# Mutating a minibinder against a Bacillaceae RNA polymerase sigma factor

Target, a sigma factor or part of one: MQAHKENVSCDHKFSSMDKDDAIEQLMTQYGEEIKRLIYTYTKNWAQADDLTQDVFVQIYMKLDQFTGKSAIRTWIYSIAINRCKDFKKSWHFKNMQLFEKVISFTKADNRTPEVEAIQKDDDNFLMDKVMSLPIKYREVILLFYYKEFSVEEISVVTGINQGTVKTRLKRAREKLHTLYMGTRGETIE

Starting binder, 64 residues: MSESDRIVEAFARAISGSSPEEARERFRRLAEALSADGSPEAREALRRLDEKYYYWLIYKNILQ

Co-folded model of the target and the binder:
Amino acid sequence: MQAHKENVSCDHKFSSMDKDDAIEQLMTQYGEEIKRLIYTYTKNWAQADDLTQDVFVQIYMKLDQFTGKSAIRTWIYSIAINRCKDFKKSWHFKNMQLFEKVISFTKADNRTPEVEAIQKDDDNFLMDKVMSLPIKYREVILLFYYKEFSVEEISVVTGINQGTVKTRLKRAREKLHTLYMGTRGETIE
Amino acid sequence: MSESDRIVEAFARAISGSSPEEARERFRRLAEALSADGSPEAREALRRLDEKYYYWLIYKNILQ
């Protein structure tokens, strides 16, 4: 359904609608899936909420530029992914500055706060394994299996060539299989 | 047990033997109903439903 239902001509209406009505409709339709996408980059729901708001502000400001040459969904995902990449760069820069300060005051290891959570839910095991993957693998798994983008569409929204997308999907599947089966992995069902 | 937990568990049970196509349709219908409700409880249920569905797809398509 998803892979077949992208109708470019229907999406063209968003560029001619009242912008307030268009953005409200787009937030209702895409807000939660965009937040899920952003969460895979931030690993933090509060940051994902903030970035989702930023994304829809950018969509609002750029809505007049949407030509209808692509599906509106593809266009929105491109904006969201670009915003996540910009956030990651800014976050990385801030942490490097803080890291340099810590080193100048004390001789300390590179410490990443580890989440020590005793999780009792059966479902959390798989979630932990997926979230432990490097981001380059998490993003293609989400786009391909959950959002049902084709390899070509993933290439468009991420800027990654199709060959690399295919390789990352293969590697992501292999890594996840190893992680899931390589622990005392109990197959629940 | 919260209403959100009950909804998510019922969904998980309903799709446990389903094809990805059948699960997608069940998710779509339930997600639409929760979105139309719009209450805080429905929004929480939708968030949890979405998370459960994503990891079920991962399990079904990659691990099984």
């Amino acid at each position: 359904m998803q892979a077949h239902k992208e109708n470019v001509s229907c999406d063209h209406k968003f560029s001619s609608m009242d912008k307030d009505d268009a953005i409200e409709q787009l937030m209702t339709q895409y807000g939660e899936e965009i937040k899920r996408l952003i969460y895979t980059y931030t690993k933090n729901w509060a940051q994902a909420d903030d970035l989702t708001q930023d994304v829809f502000v950018q969509i609002y400001m750029k809505l007049d530029q949407f030509t209808g040459k692509s599906a509106i969904r593809t266009w929105i995902y491109s904006i969201a992914i670009n915003r996540c990449k910009d956030f990651k760069k800014s976050w990385h820069f801030k942490n490097m500055q803080l890291f340099e300060k810590v080193i100048s005051f004390t001789k300390a290891d590179n410490r990443t706060p580890e989440v020590e959570a005793i999780q009792k839910d059966d479902d959390n095991f798989l979630m932990d394994k997926v979230m432990s993957l490097p981001i380059k693998y998490r993003e293609v798994i989400l786009l391909f299996y959950y959002k049902e983008f084709s390899v070509e569409e993933i290439s468009v929204v991420t800027g990654i060539n199709q060959g690399t997308v295919k390789t990352r999907l293969k590697r992501a599947r292999e890594k996840l299989h190893t992680l899931y089966m390589g622990t005392r992995g109990e197959t629940i069902e | 047990m919260s209403e959100s937990d009950r909804i998510v568990e019922a969904f998980a049970r309903a799709i446990s033997g389903s094809s990805p196509e059948e699960a997608r349709e069940r998710f779509r219908r339930l997600a639409e109903a929760l979105s139309a409700d719009g209450s805080p409880e429905a929004r929480e249920a939708l968030r949890r439903l979405d998370e459960k569905y994503y990891y079920w797809l991962i399990y079904k398509n990659i691990l099984q």

The site was mostly helical. Target L126, M127, V130, I141, L142, Y145, Y146, L176 and Y180 formed a hydrophobic surface, accompanied by the charged R36, D122, D123, E148 and R173. The binder met it chiefly through its third helix.

All structures and outcomes here were computed, not measured. Each mutant was made from, and compared with, the best design so far, called the parent.

## D50S/Y54F/I58V

Binder D50 formed a salt bridge with target R36 and a hydrogen bond to Y146. Binder Y54 lay against target L142 and Y146, and binder I58 against target L126 and I141. Predicted affinity was far lower, with no reliable binding pose. Removing polar bonds while trimming a hydrophobic contact may have left too little grip.

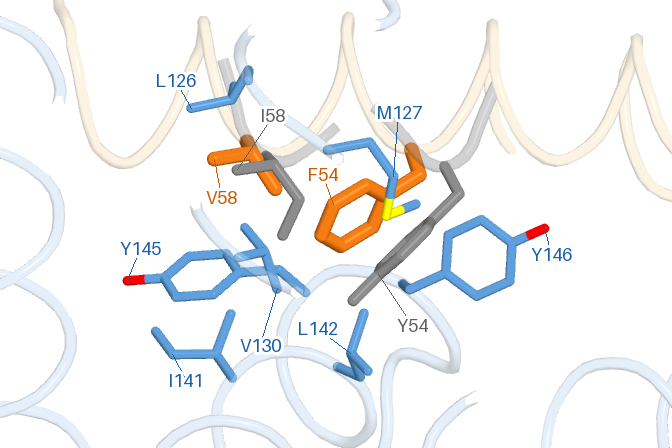
Y54F and I58V near target L126, I141, L142 and Y146, with old side chains gray, new ones orange and target residues blue. In every panel, a dashed line is a polar contact in that particular model; some don't hold up in repeat predictions, and the text doesn't count them.

## D50E/E51F/Y53R

Binder D50 and E51 both paired with target R36, while binder Y53 rested on target Y146. Predicted affinity fell sharply, and the placement became uncertain. Losing an acid and adding an arginine plausibly made this face a poorer partner for target R36.

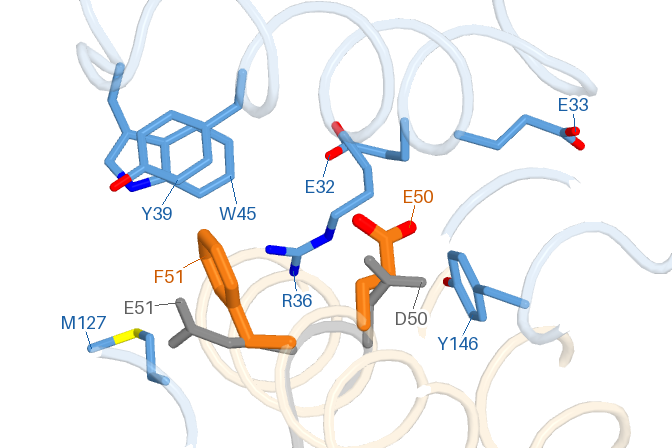
D50E and E51F overlaid on the parent's pose, near target R36 and Y146.

## Y53L/Y54S/N61M

Both binder tyrosines contacted target Y146, and binder N61 touched target Y145. The mutant had lower predicted affinity and no dependable pose. Serine probably covered the hydrophobic surface poorly, though its effect was not isolated.

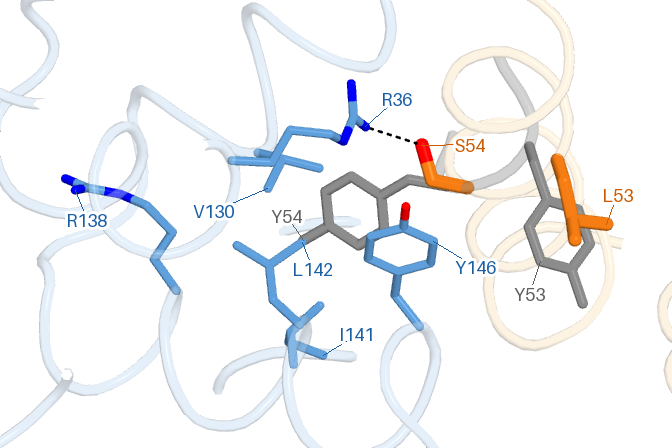
Y54S and Y53L near target L142 and Y146.

## R47M/Y59R/I62E

Binder R47 grazed target R36, binder Y59 leaned on target Y180, and binder I62 sat among target I141, Y145, R173 and L176. Predicted affinity was much lower, and no clear pose emerged. Glutamate at 62 was a likely liability, since burying a charge among largely nonpolar neighbors is costly.

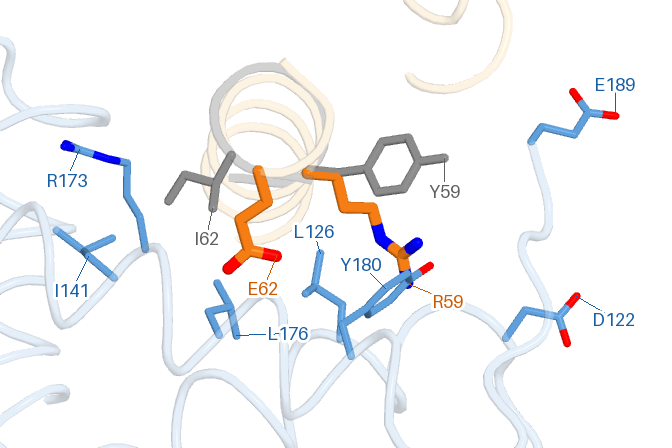
I62E and Y59R overlaid on the parent's pose, near target I141, R173, L176 and Y180.

## R24N/R43Q/E51R

Binder R24 and E51 made salt bridges to target E148 and R36, respectively; binder R43 had no lasting contact. A large drop in predicted affinity followed, without a trustworthy pose. The mutations removed the binder's half of both bridges, and the new R51 may have repelled target R36.

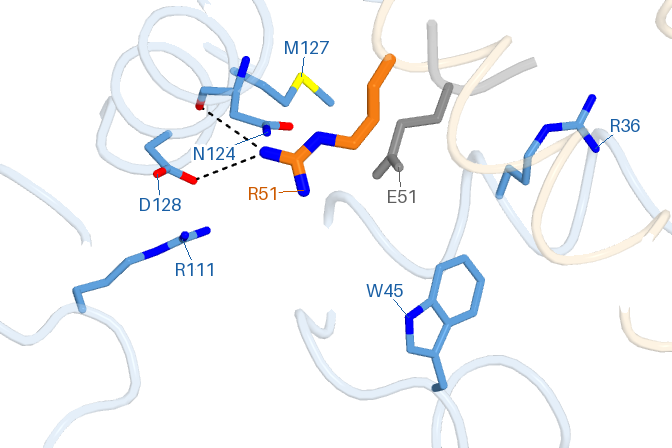
E51R near target R36 and M127.

## Y55L/I58V/Y59R

Binder Y55 covered target L126, M127 and V130, binder I58 met target L126 and I141, and binder Y59 contacted target Y180. Predicted affinity was higher, and this mutant became the parent.

Binder L55 packed against target D123, L126 and M127, while binder V58 kept only the L126 contact. Binder R59 formed salt bridges with target D122 and D123 and also lay along L126. Arginine suits such a boundary, offering a hydrocarbon stem to leucine and a charged tip to acids. That may have outweighed binder R48 approaching the like-charged target K120, although no mutation was tested alone.

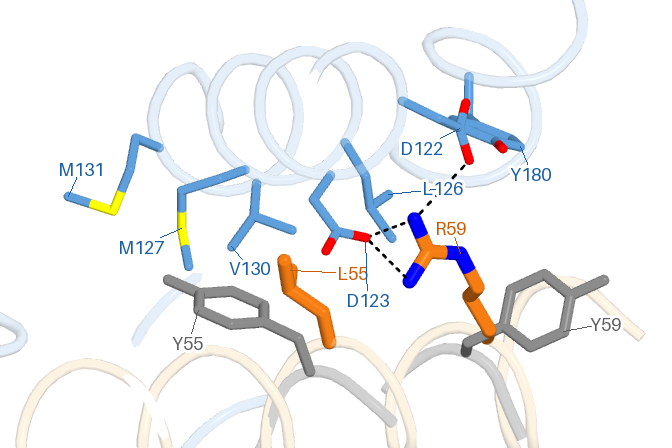
Y55L and Y59R near target D122, D123, L126 and M127.

## R47L/R59A/L63F

In the new parent, binder R47 touched target W45, binder R59 bridged to target D122 and D123, and binder L63 lay on target L126 and Y180. Predicted affinity dropped steeply, leaving the pose unresolved. Alanine could not replace the salt bridges, and phenylalanine may have crowded the leucine's site.

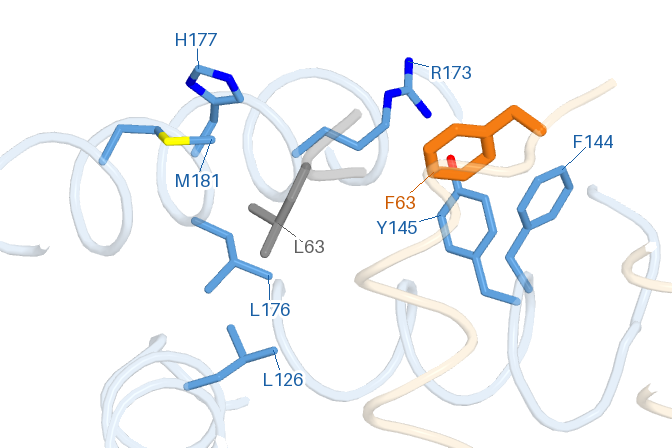
L63F overlaid on the parent's pose, near target L126, L176 and H177.

## L46Y/D50G/N61L

Binder L46 brushed target E32 and R36, binder D50 bonded to target R36 and Y146, and binder N61 met target Y145. The prediction was for far lower affinity, with no convincing pose. Besides removing the aspartate's bonds, glycine may have destabilized the binding helix.

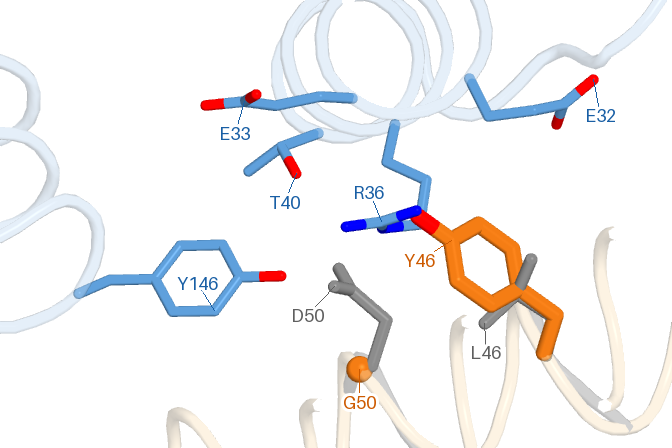
D50G and L46Y overlaid on the parent's pose, near target E32, R36 and Y146.

## F27Y/D50S/Y54F

Binder F27 skimmed target Y146, and binder D50 still held target R36 and Y146. Binder Y54 now contacted target M127, V130, L142 and Y146. This combination gave higher predicted affinity and was carried forward as the parent.

Binder F54 kept the tyrosine's partners and added target I141 and Y145, suggesting that a ring without a hydroxyl settled better into the hydrophobic pocket. Binder Y27 and S50 made only glancing contacts. Binder Y53 and L57 left target Y146, and binder R47 moved from target W45 to the like-charged R36.

D50S, Y54F and I58V together had lowered predicted affinity in the starting design. Their value therefore seemed to depend on the company of binder Y27, L55 or R59.

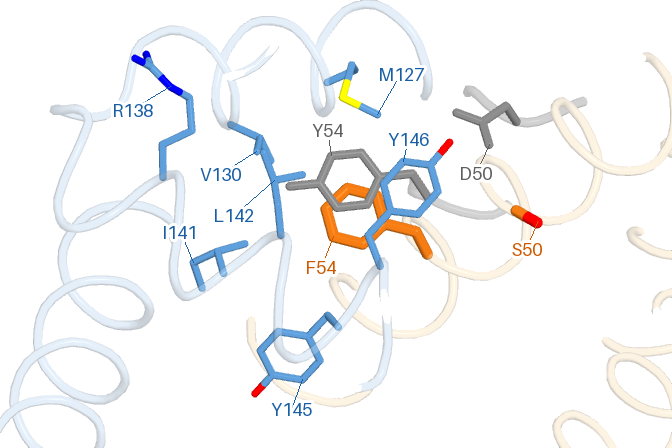
Y54F and D50S near target I141, L142, Y145 and Y146.

## S16K/E51T/Y53F

Binder S16 had no steady partner, binder E51 now rested on target M127, and binder Y53 just reached target E148. Predicted affinity came out far lower. Binder T51 traded the methionine contact for a hydrogen bond to target Y146, and binder I62 lost target L176. Poorer packing may have contributed, but these small differences did not explain so large a fall.

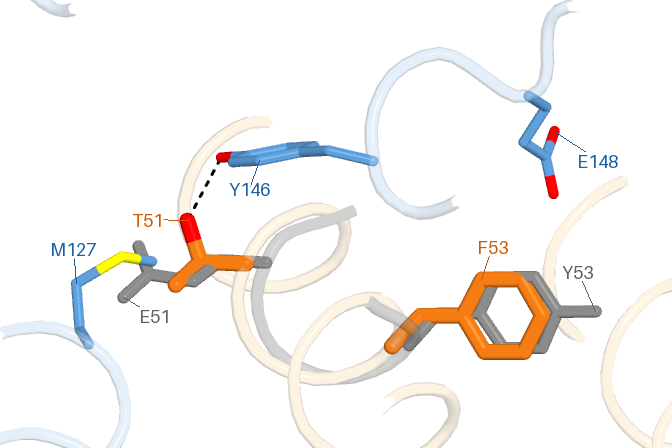
E51T and Y53F near target M127, Y146 and E148.

## F54L/N61M/I62H

Binder F54 filled the hydrophobic pocket, binder N61 touched target Y145, and binder I62 met target Y145, R173 and L176. Much lower predicted affinity came with an undetermined pose. Leucine may have underfilled the pocket, while histidine brought polarity to a site held by hydrocarbon.

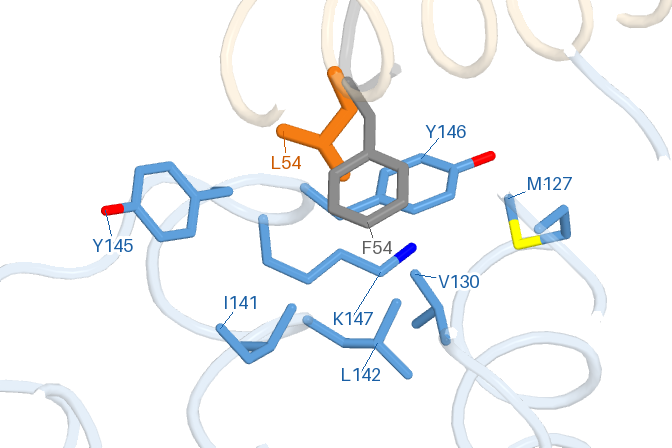
F54L overlaid on the parent's pose, near target V130, I141, L142 and Y146.

## E9Q/R47F/L57I

Binder E9 made no persistent contact, binder R47 lay against target R36, and binder L57 grazed target Y145. Predicted affinity was essentially unchanged, so the parent stayed. Binder F47 contacted target R36 without the charge repulsion, and binder I57 gained packing on target Y145 as binder N61 lost it. These exchanges may have balanced out or simply mattered little.

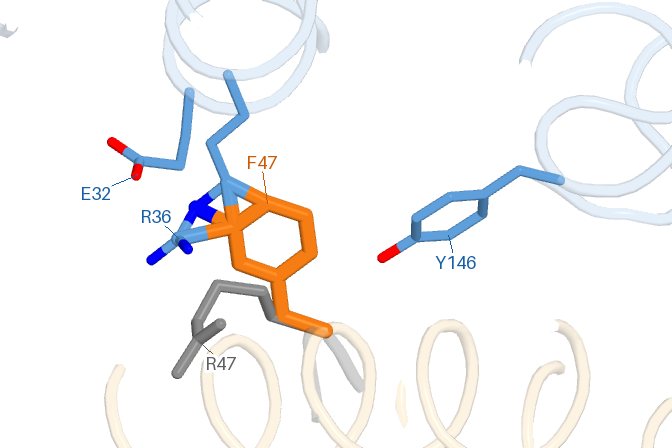
R47F near target E32, R36 and Y146.

## R24L/E51D/F54W

Binder R24 paired with target E148, binder E51 touched target M127, and binder F54 occupied the pocket. The mutant's predicted affinity was far lower.

The binder shifted. Its L24 lost the salt bridge, and its W54 no longer contacted target Y145. Binder D51 gained a bridge to target R36, and binder Y27 and S50 hydrogen-bonded to target Y146. These gains apparently could not compensate, perhaps because the larger ring displaced the helix.

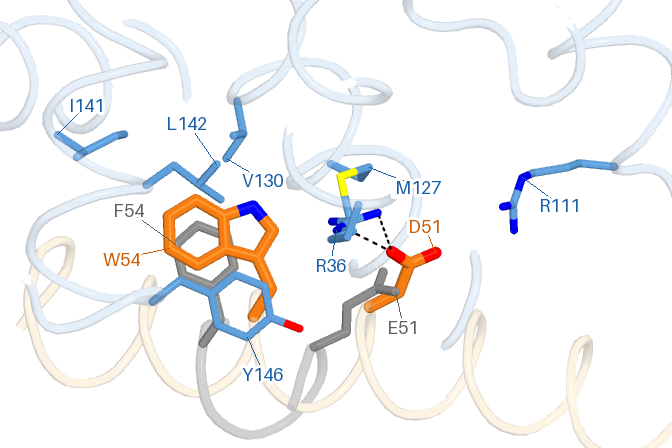
F54W and E51D near target R36, M127, I141 and Y146.

## Y27K/E51K/L63G

Binder Y27 lightly touched target E148, binder E51 met target M127, and binder L63 sat against target L126, H177 and Y180. Predicted affinity decreased greatly. Binder K27 gained a salt bridge to target E148, binder K51 contacted target M127 and Y146, and binder R59 reached target Y180. However, binder G63 merely brushed target M181, and binder I62 lost target Y145. Lost packing at the end of the helix was the likeliest cost.

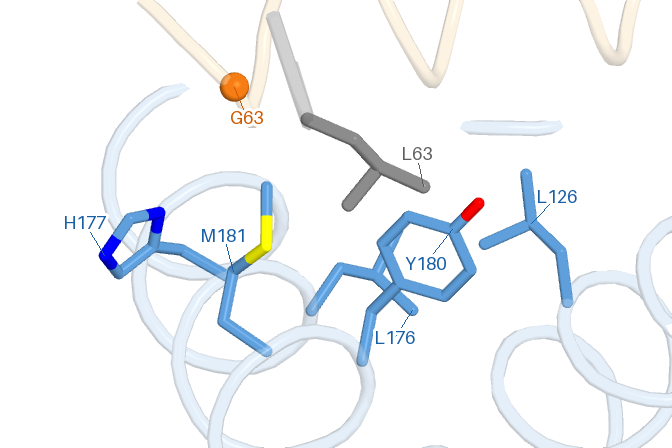
L63G near target L126, H177, Y180 and M181.

## R24L/S50N/E51Y

Binder R24 bridged to target E148, binder S50 skimmed target Y146, and binder E51 lay on target M127. Predicted affinity held about level, and the parent was retained.

The pose moved, with binder Y51 packing against target M127 and Y146 and hydrogen-bonding to N124. Binder N50 remained marginal, and binder L24 had no steady contact. The bridge to target E148 thus looked dispensable, unless the tyrosine offset its loss.

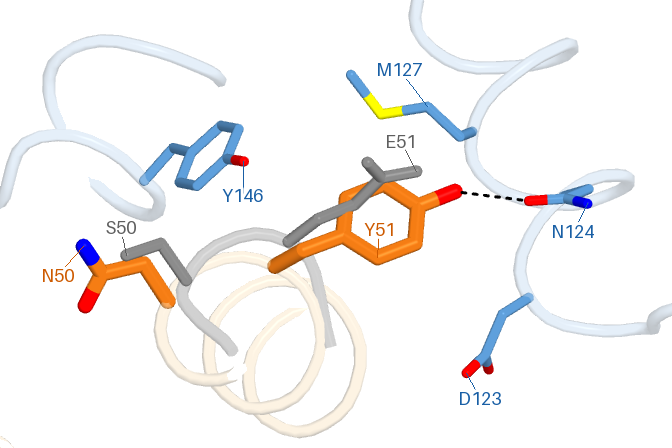
E51Y and S50N near target N124, M127 and Y146.

## F54L/I62F/L63G

Binder F54 held the pocket, while binder I62 and L63 covered the patch around target L176 and Y180. Predicted affinity was far lower, and the binder had no reliable placement. Two large hydrophobic side chains shrank while a third grew, probably spoiling the fit along the helix.

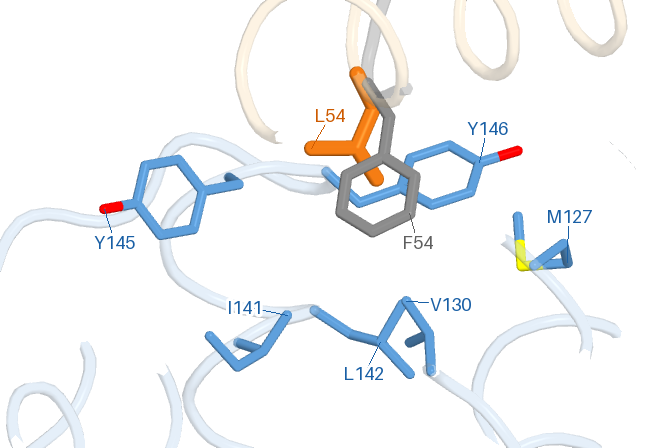
F54L overlaid on the parent's pose, near target M127, V130, L142 and Y145.

## K52E/R59P/N61H

Binder K52 paired with target D123, binder R59 with target D122 and D123, and binder N61 touched target Y145. The result was much lower predicted affinity and no settled pose. Glutamate likely repelled the target's aspartates, while proline removed the arginine's bridges and probably disrupted the helix.

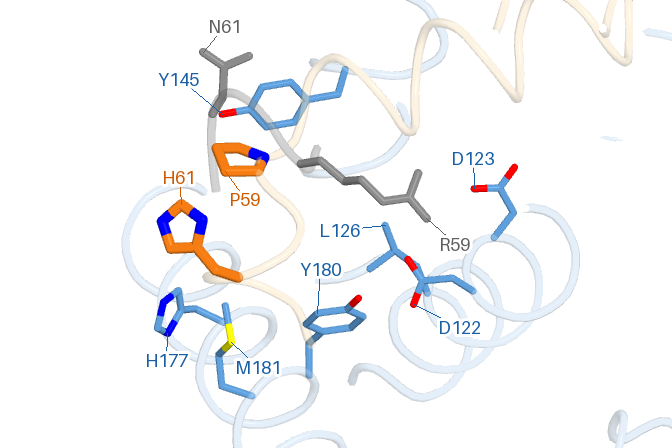
R59P and N61H overlaid on the parent's pose, near target D122, D123 and Y145.

## What the predictions favor

The best design carried F27Y/D50S/Y54F/Y55L/I58V/Y59R, with a confidently modelled interface and far higher predicted affinity than the start.

Final binder: MSESDRIVEAFARAISGSSPEEARERYRRLAEALSADGSPEAREALRRLSEKYFLWLVRKNILQ

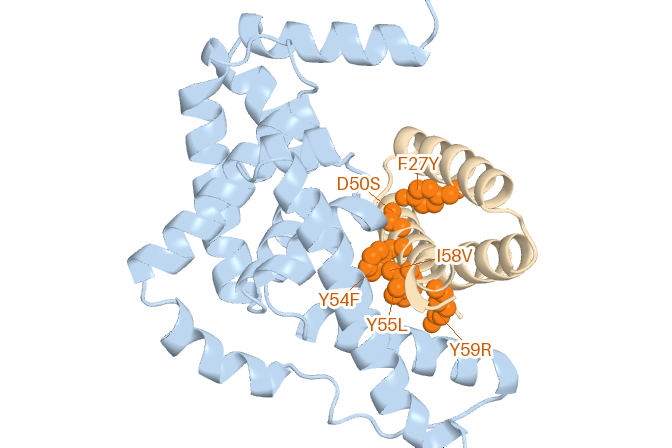
The whole final complex, with the target pale blue, the binder pale orange and the side chains changed from the start as orange spheres.

Because mutations came in groups, preferences at single positions remain inferences. The predictions favored an intact third helix with phenylalanine at binder position 54, against target M127, V130, I141, L142, Y145 and Y146. They favored aliphatic side chains along the rest of that face: binder L55 and V58 on target L126, binder I62 by target Y145, R173 and L176, and binder L63 by target L126, H177 and Y180. Positive charge at binder 52 and 59 complemented the target's D122 and D123 patch.

Binder positions 24, 47, 50 and 57 tolerated some change. Position 51, beside target M127, accepted glutamate or tyrosine, while its other replacements appeared only in mutants with lower predicted affinity.

The predictions argued against serine, leucine or tryptophan at binder 54, charged or aromatic residues at 62, and phenylalanine at 63. They also disfavored glycine or proline in the binding helix, removing the positive charges facing the target's aspartates, and trading hydrophobic fit for peripheral salt bridges.